Mutating an antibody Fv against an HxlR family regulator

The starting design was an antibody Fv modelled against an HxlR family transcriptional regulator from Actinomycetes, lying across a surface of helices and strands. All structures and binding outcomes described here were computed, and none was measured.

Target sequence: MHSPPTRNDEDRVRLSAVLEFVGRRWIGAILLGLGHGPTRFGEIQRQAPGLSARMLTVRLRELEAAGLVERAVEPTMPVTVRYRLTQQGEDLLRSLQGLADYGRRWGLPAG

Starting design: VH: QVQLQQSGPELEKPGASVKISCKASGYDSTLLNVNWVKQSHGKSLEWIGLINGVFNLASYNQKFRGKATLTVDKSSSTAYMDLLSLTSEDSAVYFCARFGDTGSYGDYWGSGTPVTVSS VL: DIELTQSPAIMSASPGEKVTMTCSASSSVERIHWYQQKSGTSPKRWIYDTSKLASGVPGRFSGSGSGNSYSLTISSVEAEDDATYYCQQWHYGITTFGSGTKVEIK

In silico complex, binder last:
């Protein structure tokens, strides 16, 4: 290697990858909905109007593959399955909340 | 059931390089988020790094920057670790793993790949 | 990076004894995970999220703590608890394992 990438070069790649992923429809809404704790599939869907069950399934698989979300099986009768943020998912949500704070600070429309 | 299958033992000379593989099997989704851990004989666990194949980004323990390179081939569900410029201090068992946060996922660990570097 | 120091490094116990080991972090962390490793095997997650038992872990195990100081307690040790226990944390993309506590059952 003739010279290592600069910090700005590495940050450009990292930022691009993250923005592309979180920019997929419904990813942000699902992450926000999970921010208050483990949540059932149907409840996630109700928290995001217009989100179909098929699309939610696809997005949850993507979030699980990314290591941001995982299933939590609770020992209830019958067994309850909930989705929760991983530590990495919580970290990403904290960063996204900073962007929401920016929007509030500068008066960007909420809808 | 998910299993992580690691490549077999390696015997190498100082200065050589080695590439260790970690393939997910018995699982339809791709293995995209893989940790690597070093354990020298009779010693504690050292985290080497994490490759996140969804972002195609790796995070490294500073101690292993320049020593280890982590990659993923999504099409084969295989993670790889390259160890460069081997010395006797690199002799260890190397594990690949997916750490879980909850009991439902659990942890998935490979059985380890022994690497021996002898002069 | 955050360092995790475990104490003691080695302990001996007789069946039925209560044992406690500690994990001290160099900076405050949000949670600690514990792993059990028996000779010649891969580590197994034992306690996650500081205090939650992984599937199949006996109820005699417990975890507690916050901030910089965490502990794993076995209320009444059994022969099968002979192993090395590691604490682990994740912080901003970096994972750290503790130095380990080897528990020997007489």
């Amino acid at each position: 290697m003739h010279s290592p990438p600069t910090r700005n070069d590495e940050d450009r790649v990292r930022l691009s990858a993250v923005l592309e992923f979180v920019g997929r429809r419904w990813i942000g809404a699902i992450l926000l909905g999970l921010g208050h704790g483990p949540t059932r599939f149907g409840e996630i869907q109700r928290q995001a109007p217009g989100l179909s069950a098929r699309m939610l399934t696809v997005r949850l698989r993507e979030l699980e593959a990314a290591g941001l979300v995982e299933r939590a099986v609770e020992p209830t009768m019958p067994v309850t399955v909930r989705y929760r943020l991983t530590q990495q998912g919580e970290d990403l949500l904290r960063s996204l909340q900073g962007l929401a704070d920016y929007g509030r600070r500068w008066g960007l429309p909420a809808g | 059931q998910v299993q992580l299958q690691q490549s077999g033992p390696e015997l190498e000379k100082p200065g050589a390089s080695v590439k260790i593989s970690c393939k997910a099997s018995g699982y339809d989704s791709t293995l995209l988020n893989v940790n690597w851990v070093k354990q020298s004989h009779g010693k504690s666990l050292e985290w080497i790094g994490l490759i996140n194949g969804v972002f195609n980004l790796a995070s490294y323990n500073q101690k292993f920057r320049g020593k280890a390179t982590l990659t993923v081939d999504k099409s084969s569900s295989t993670a790889y670790m390259d160890l460069l410029s081997l010395t006797s201090e690199d002799s260890a068992v190397y594990f690949c793993a997916r750490f879980g946060d909850t009991g439902s996922y659990g942890d998935y660990w490979g059985s380890g790949t022994p690497v021996t570097v002898s002069s | 990076d955050i360092e995790l120091t475990q104490s003691p490094a080695i302990m001996s116990a007789s069946p039925g004894e209560k044992v406690t080991m500690t994990c001290s972090a160099s900076s405050s962390v949000e949670r600690i995970h514990w792993y059990q490793q028996k000779s010649g095997t891969s580590p197994k997650r034992w306690i996650y999220d500081t205090s939650k038992l992984a599937s199949g872990v006996p109820g005699r195990f417990s975890g507690s703590g916050s901030g910089n100081s965490y502990s794993l307690t076995i209320s009444s040790v059994e022969a099968e608890d002979d192993a090395t226990y590691y604490c682990q944390q994740w912080h901003y993309g970096i994972t750290t394992f503790g130095s380990g506590t080897k528990v020997e059952i007489k």

Residues are numbered sequentially along each chain, not by an antibody scheme. HC and LC mark the Fv's heavy and light chains, and residues without a prefix belong to the target.

In CDR-H2, HC V54 and HC F55 covered a hydrophobic patch formed by A17, V18, F21, A65 and A66, with HC L57 resting on R14 beside it. HC L32 also touched A65, while HC N52 and HC R98 hydrogen bonded to the backbone of A66 and E64, respectively. CDR-H3 ran along the strand from E70 to V73, and the light chain met the polar helix carrying Q87, E90 and D91. Each variant was made from, and compared with, the best design so far, called the parent.

The mutation HC S104I, in CDR-H3, left predicted binding essentially unchanged. Serine had hydrogen bonded to the backbone of R71 and V73 and touched A72, whereas isoleucine lay against A72 and V73 without those bonds. Elsewhere, HC Y105 lost its hydrogen bond to E64, and HC D28 came near that same acidic residue. Added nonpolar contact may have offset these costs, and the parent was retained.

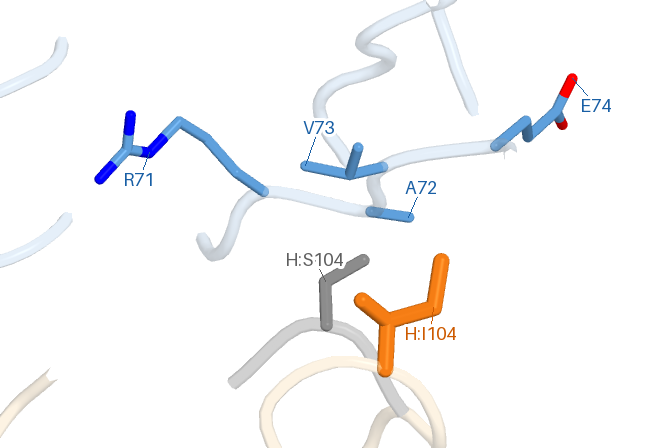
HC S104I is shown beside R71, A72, V73 and E74, with the old side chain in gray, the new one in orange and target residues in blue. Dashes in these pictures mark polar contacts in a single prediction; the text counts only contacts that most of the models share.

A variant combining HC T102E with LC E30T was predicted to bind far worse, and it yielded no reliable model of the complex. In the parent, HC T102 hydrogen bonded to E70 through both backbone and side chain, bonded to the backbone of R71 and leaned on R84. A longer, negative side chain so close to E70 could plausibly have upset this network. Removing LC E30 might have relieved repulsion from E90, but the two effects could not be separated. Neither mutation was kept.

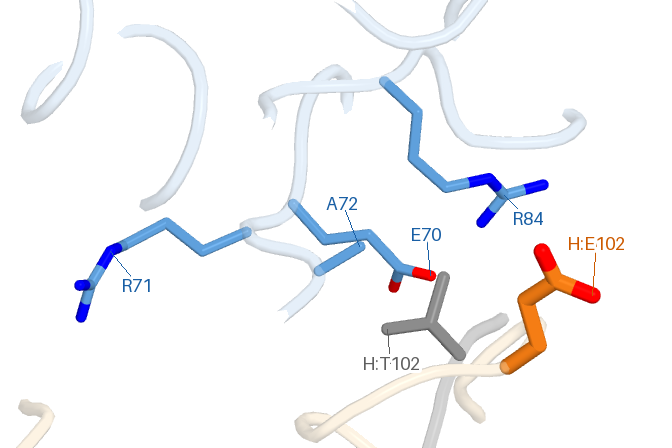
HC T102E is shown with E70, R71, A72 and R84.

With HC L57F alone, the Fv was predicted to bind much worse and could no longer be placed with confidence. The CDR-H2 leucine had rested against R14 on a target helix. Phenylalanine is also hydrophobic, but its broad, rigid ring may not have fitted the same space. Leucine stayed.

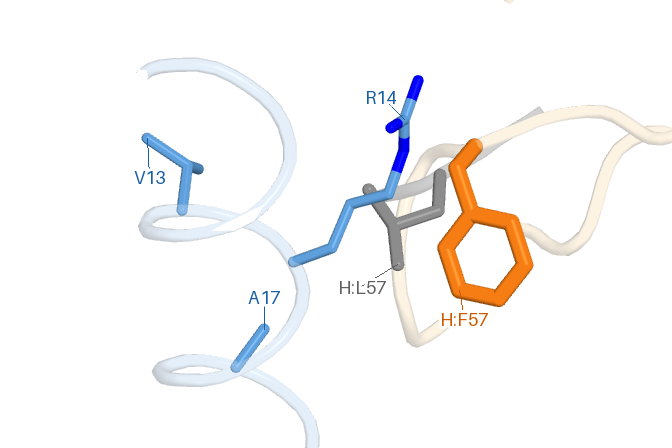
HC L57F is shown with V13, R14 and A17.

The same substitution in CDR-H1, HC L32F, also gave a variant predicted to bind far worse. HC L32 had sat against A65, and no dependable pose showed where the ring would go. Because alanine is so small, its neighbor lies close to the helix backbone, which may have left little room for extra bulk. The mutation was discarded.

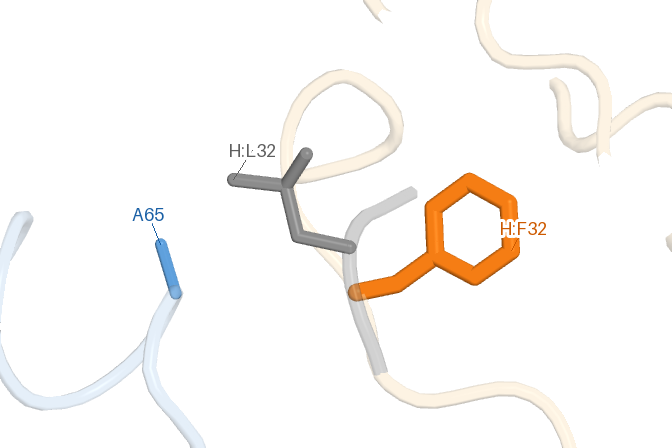
HC L32F is shown next to A65.

LC R31Y, in CDR-L1, caused a large drop in predicted binding and left the position of the Fv uncertain. Arginine had done two jobs, lying along Q87 and forming a salt bridge with E90. Tyrosine can offer a packing surface but no positive charge, so loss of the salt bridge was a likely contributor. The parent kept its arginine.

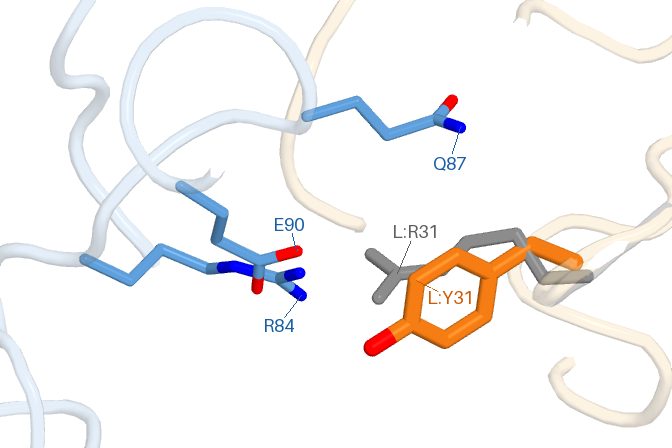
LC R31Y is shown with R84, Q87 and E90, with the variant superimposed on the parent's pose.

Two CDR-L3 mutations, LC W90H and LC Y92R, together made a variant predicted to bind worse. Tryptophan had spread over Q87, Q88 and D91, while histidine preserved only the backbone hydrogen bond to Q87. Tyrosine had grazed D91 and R94, and the arginine found no lasting partner. In CDR-H3, HC D101 gained contact with Q87 and HC G103 a backbone bond to E70, but HC T102 lost contact with R84. Reduced packing may have mattered, although neither mutation could be blamed individually. Both were dropped.

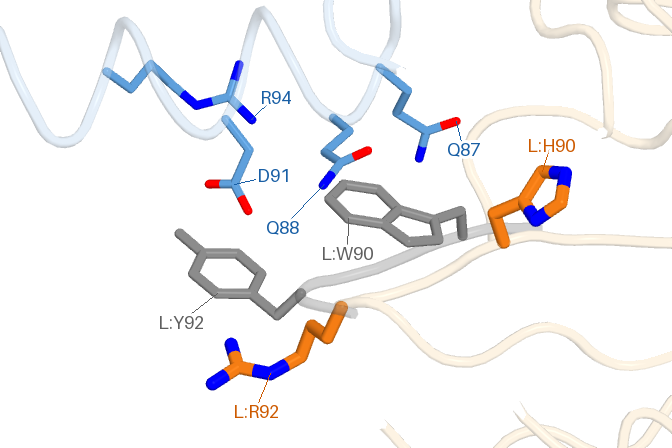
LC W90H and LC Y92R are shown with Q87, Q88, D91 and R94.

The variant carrying HC G100R, in CDR-H3, was predicted to bind better. Glycine had made only glancing contact with E70, and arginine brushed both E70 and R71, while HC Y105 lost its hydrogen bond to E64. These contacts did not readily explain the gain. A positive charge near acidic E70 may have helped, or replacing glycine may have stiffened the loop, but no salt bridge appeared. This variant became the parent.

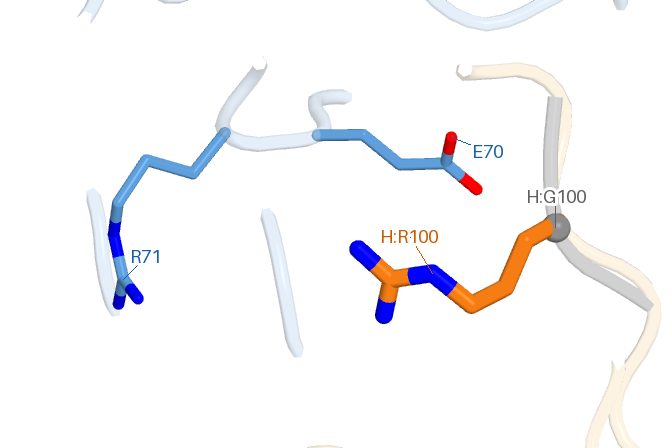
HC G100R is shown with E70 and R71.

When HC F55I and LC W90R were introduced together, the Fv was predicted to bind better. Both mutated positions actually lost contacts. Isoleucine held on to A17 and F21 but gave up V18, and arginine only skimmed Q87 where tryptophan had covered Q87, Q88 and D91. The gains came elsewhere, as HC N33 formed a hydrogen bond to the backbone of A66, HC N52 settled against A66, and HC L57 reached A17. Removing bulky rings may have let the heavy chain seat more closely, though the credit could not be divided between the mutations. Both joined HC G100R in the new parent.

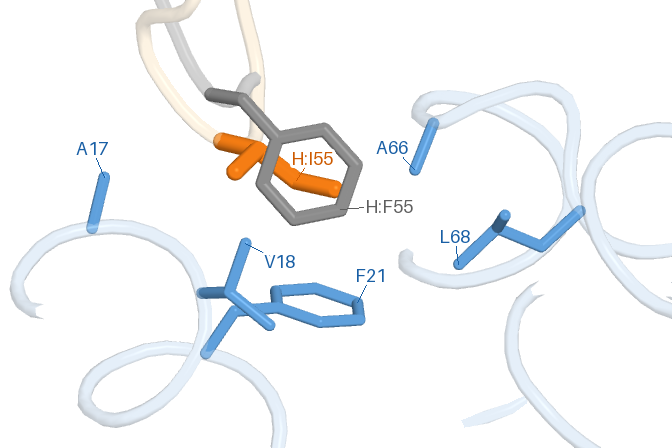
HC F55I is shown with A17, V18, F21, A66 and L68.

The pair HC G103D and LC R31L was predicted to bind worse than this parent. The CDR-H3 glycine had no stable contact, and aspartate brought a negative charge to the edge of E70. Leucine shed the arginine's unfavorable proximity to R84, but also its contact with Q87 and its salt bridge to E90. Next door, LC E30 lost a salt bridge with R94 and moved away from E90, while HC I55 gained contact with V18. The result agreed with LC R31Y in suggesting that the arginine was useful, although the aspartate may have shared the blame. The pair was not carried forward.

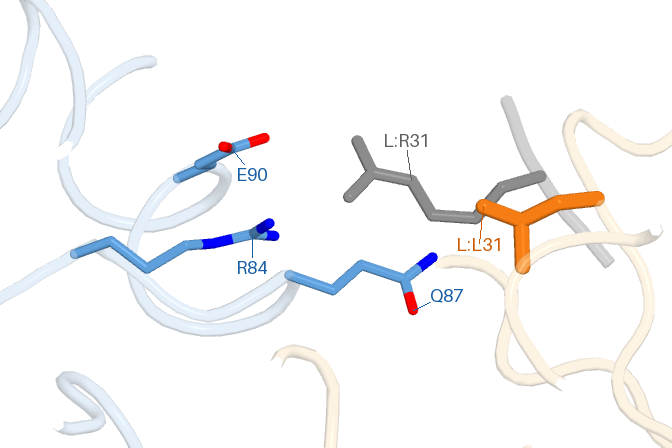
LC R31L is shown with R84, Q87 and E90.

Reversing a CDR-H3 charge with HC D101K gave a variant predicted to bind far worse, with no trustworthy pose. The aspartate lay close to E70, an apparent repulsion that lysine would remove. However, it also hydrogen bonded to E70 through its own backbone, touched T86 and accepted a hydrogen bond from the backbone of Q87. Lysine's side chain cannot accept such a bond and is much longer, so local fit probably mattered more than the neighboring charge. Aspartate was retained.

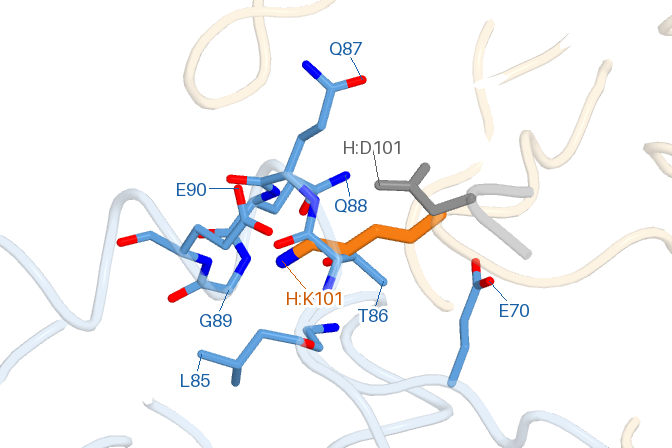
HC D101K is shown with L68, E70 and the stretch from L85 to E90, with the variant superimposed on the parent's pose.

HC N52S in CDR-H2, made together with HC R98D in CDR-H3, was predicted to bind much worse, and the complex could not be modelled reliably. The original residues had hydrogen bonded to the backbone of A66 and E64, at the end of a target helix. Exposed carbonyls at a helix end favor donors and positive charge. Serine may have been too short to reach, and aspartate would be poorly suited beside E64. Either could have been responsible, and both were set aside.

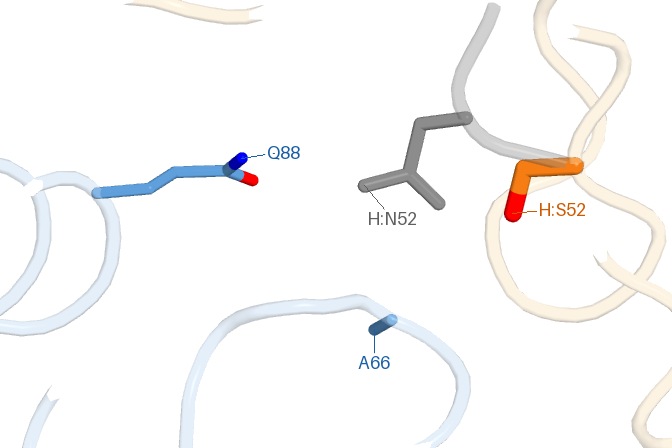
HC N52S is shown with A66 and Q88.

Combining HC N52Q with LC H91N, in CDR-L3, produced a variant predicted to bind worse. Glutamine hydrogen bonded to Q88 but abandoned the asparagine's bond and packing with A66. HC N33 also lost contact with G67, and HC I55 with A17. At LC position 91, old and new residues alike only brushed Q87. The contact changes therefore pointed toward HC position 52, where asparagine seemed to have the best length, though neither replacement was tested alone. The parent stood.

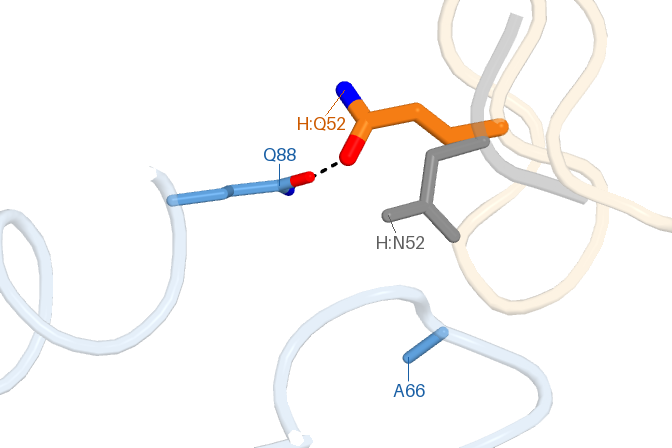
HC N52Q is shown with A66 and Q88.

The variant with HC L32D and LC R90H was predicted to bind far worse and had no well-defined pose. In the parent, the leucine only lightly touched A65, as the arginine did Q87. Aspartate would put a negative charge beside a nonpolar residue and near E64. Taken with HC L32F, this suggested a preference for a medium-sized aliphatic side chain, but the histidine could also have contributed. Neither was adopted.

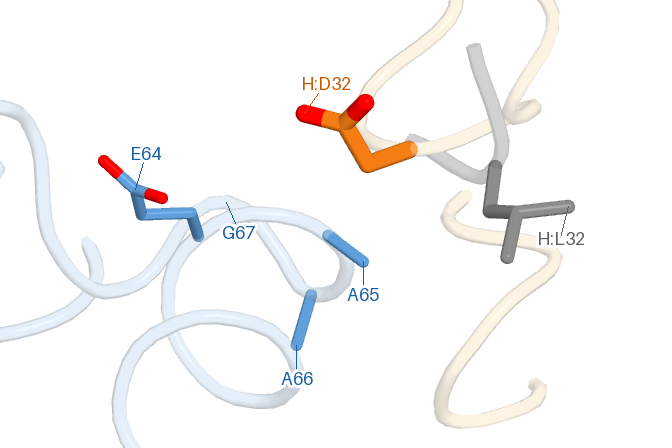
HC L32D is shown with E64, A65, A66 and G67.

HC F99M, in CDR-H3, was predicted to bind worse. Phenylalanine and methionine each made only marginal contact with E70, and no other contacts changed, so the interface offered no explanation. The ring may have supported the loop from within the Fv. Phenylalanine was kept.

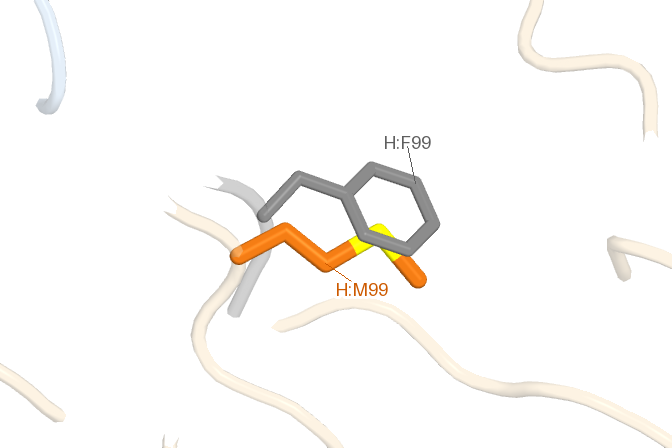
HC F99M is shown with no target residue close enough to be drawn.

With LC R90S, the Fv was predicted to bind worse. Arginine had merely grazed Q87, and the serine made a backbone hydrogen bond to it. The neighbors rearranged, however: LC H33 lost its hydrogen bond to Q87, while LC E30 gained one and moved away from E90. Arginine may have helped position these residues or complemented the acidic helix from a distance, but the contacts did not settle the question. It remained in place.

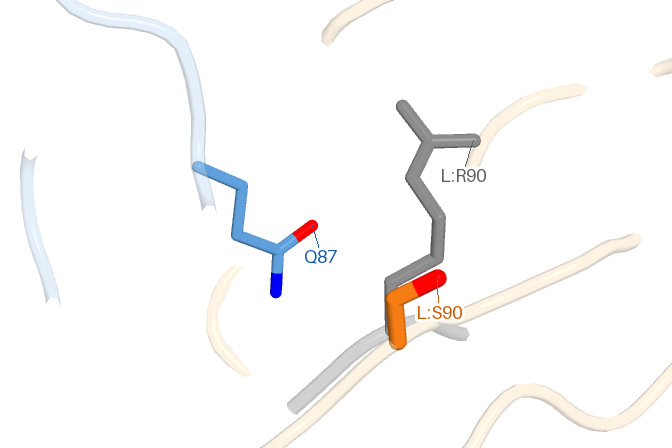
LC R90S is shown next to Q87.

The best design overall carried HC F55I, HC G100R and LC W90R. It was predicted to bind far better than the starting design, and its interface was modelled with confidence.

Final design: VH: QVQLQQSGPELEKPGASVKISCKASGYDSTLLNVNWVKQSHGKSLEWIGLINGVINLASYNQKFRGKATLTVDKSSSTAYMDLLSLTSEDSAVYFCARFRDTGSYGDYWGSGTPVTVSS VL: DIELTQSPAIMSASPGEKVTMTCSASSSVERIHWYQQKSGTSPKRWIYDTSKLASGVPGRFSGSGSGNSYSLTISSVEAEDDATYYCQQRHYGITTFGSGTKVEIK

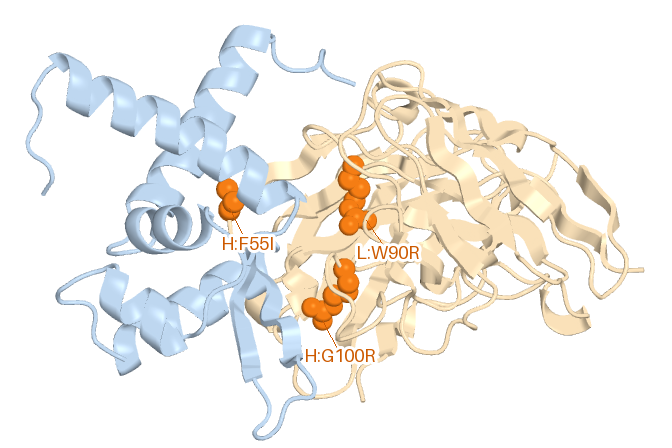
The whole final complex is shown with the target in pale blue, the Fv in pale orange and the side chains that differ from the start as orange spheres.

For this target, the predictions favored aliphatic side chains around the helical patch of A17, F21, A65 and A66, supplied by HC V54, HC I55 and HC L57, with HC L32 at its edge. They also favored hydrogen bond donors that could reach the backbone of E64 and A66, namely HC R98, HC N33 and HC N52. Near E70, compact polar residues at HC D101 and HC T102 carried the hydrogen bonding, supported by HC F99 and HC R100, while HC position 104 accepted serine or isoleucine. On the light chain, the preferred design paired LC R31 with E90, LC E30 with R94, LC D49 with R84 and LC H33 with Q87, and arginine outperformed serine at LC position 90.

The predictions argued against aromatic rings at HC positions 32 and 57, lysine at HC position 101 and loss of the arginine at LC position 31. Less certainly, because these mutations came in pairs, they also disfavored new acidic residues near E64 or E70 and a change of length at HC position 52.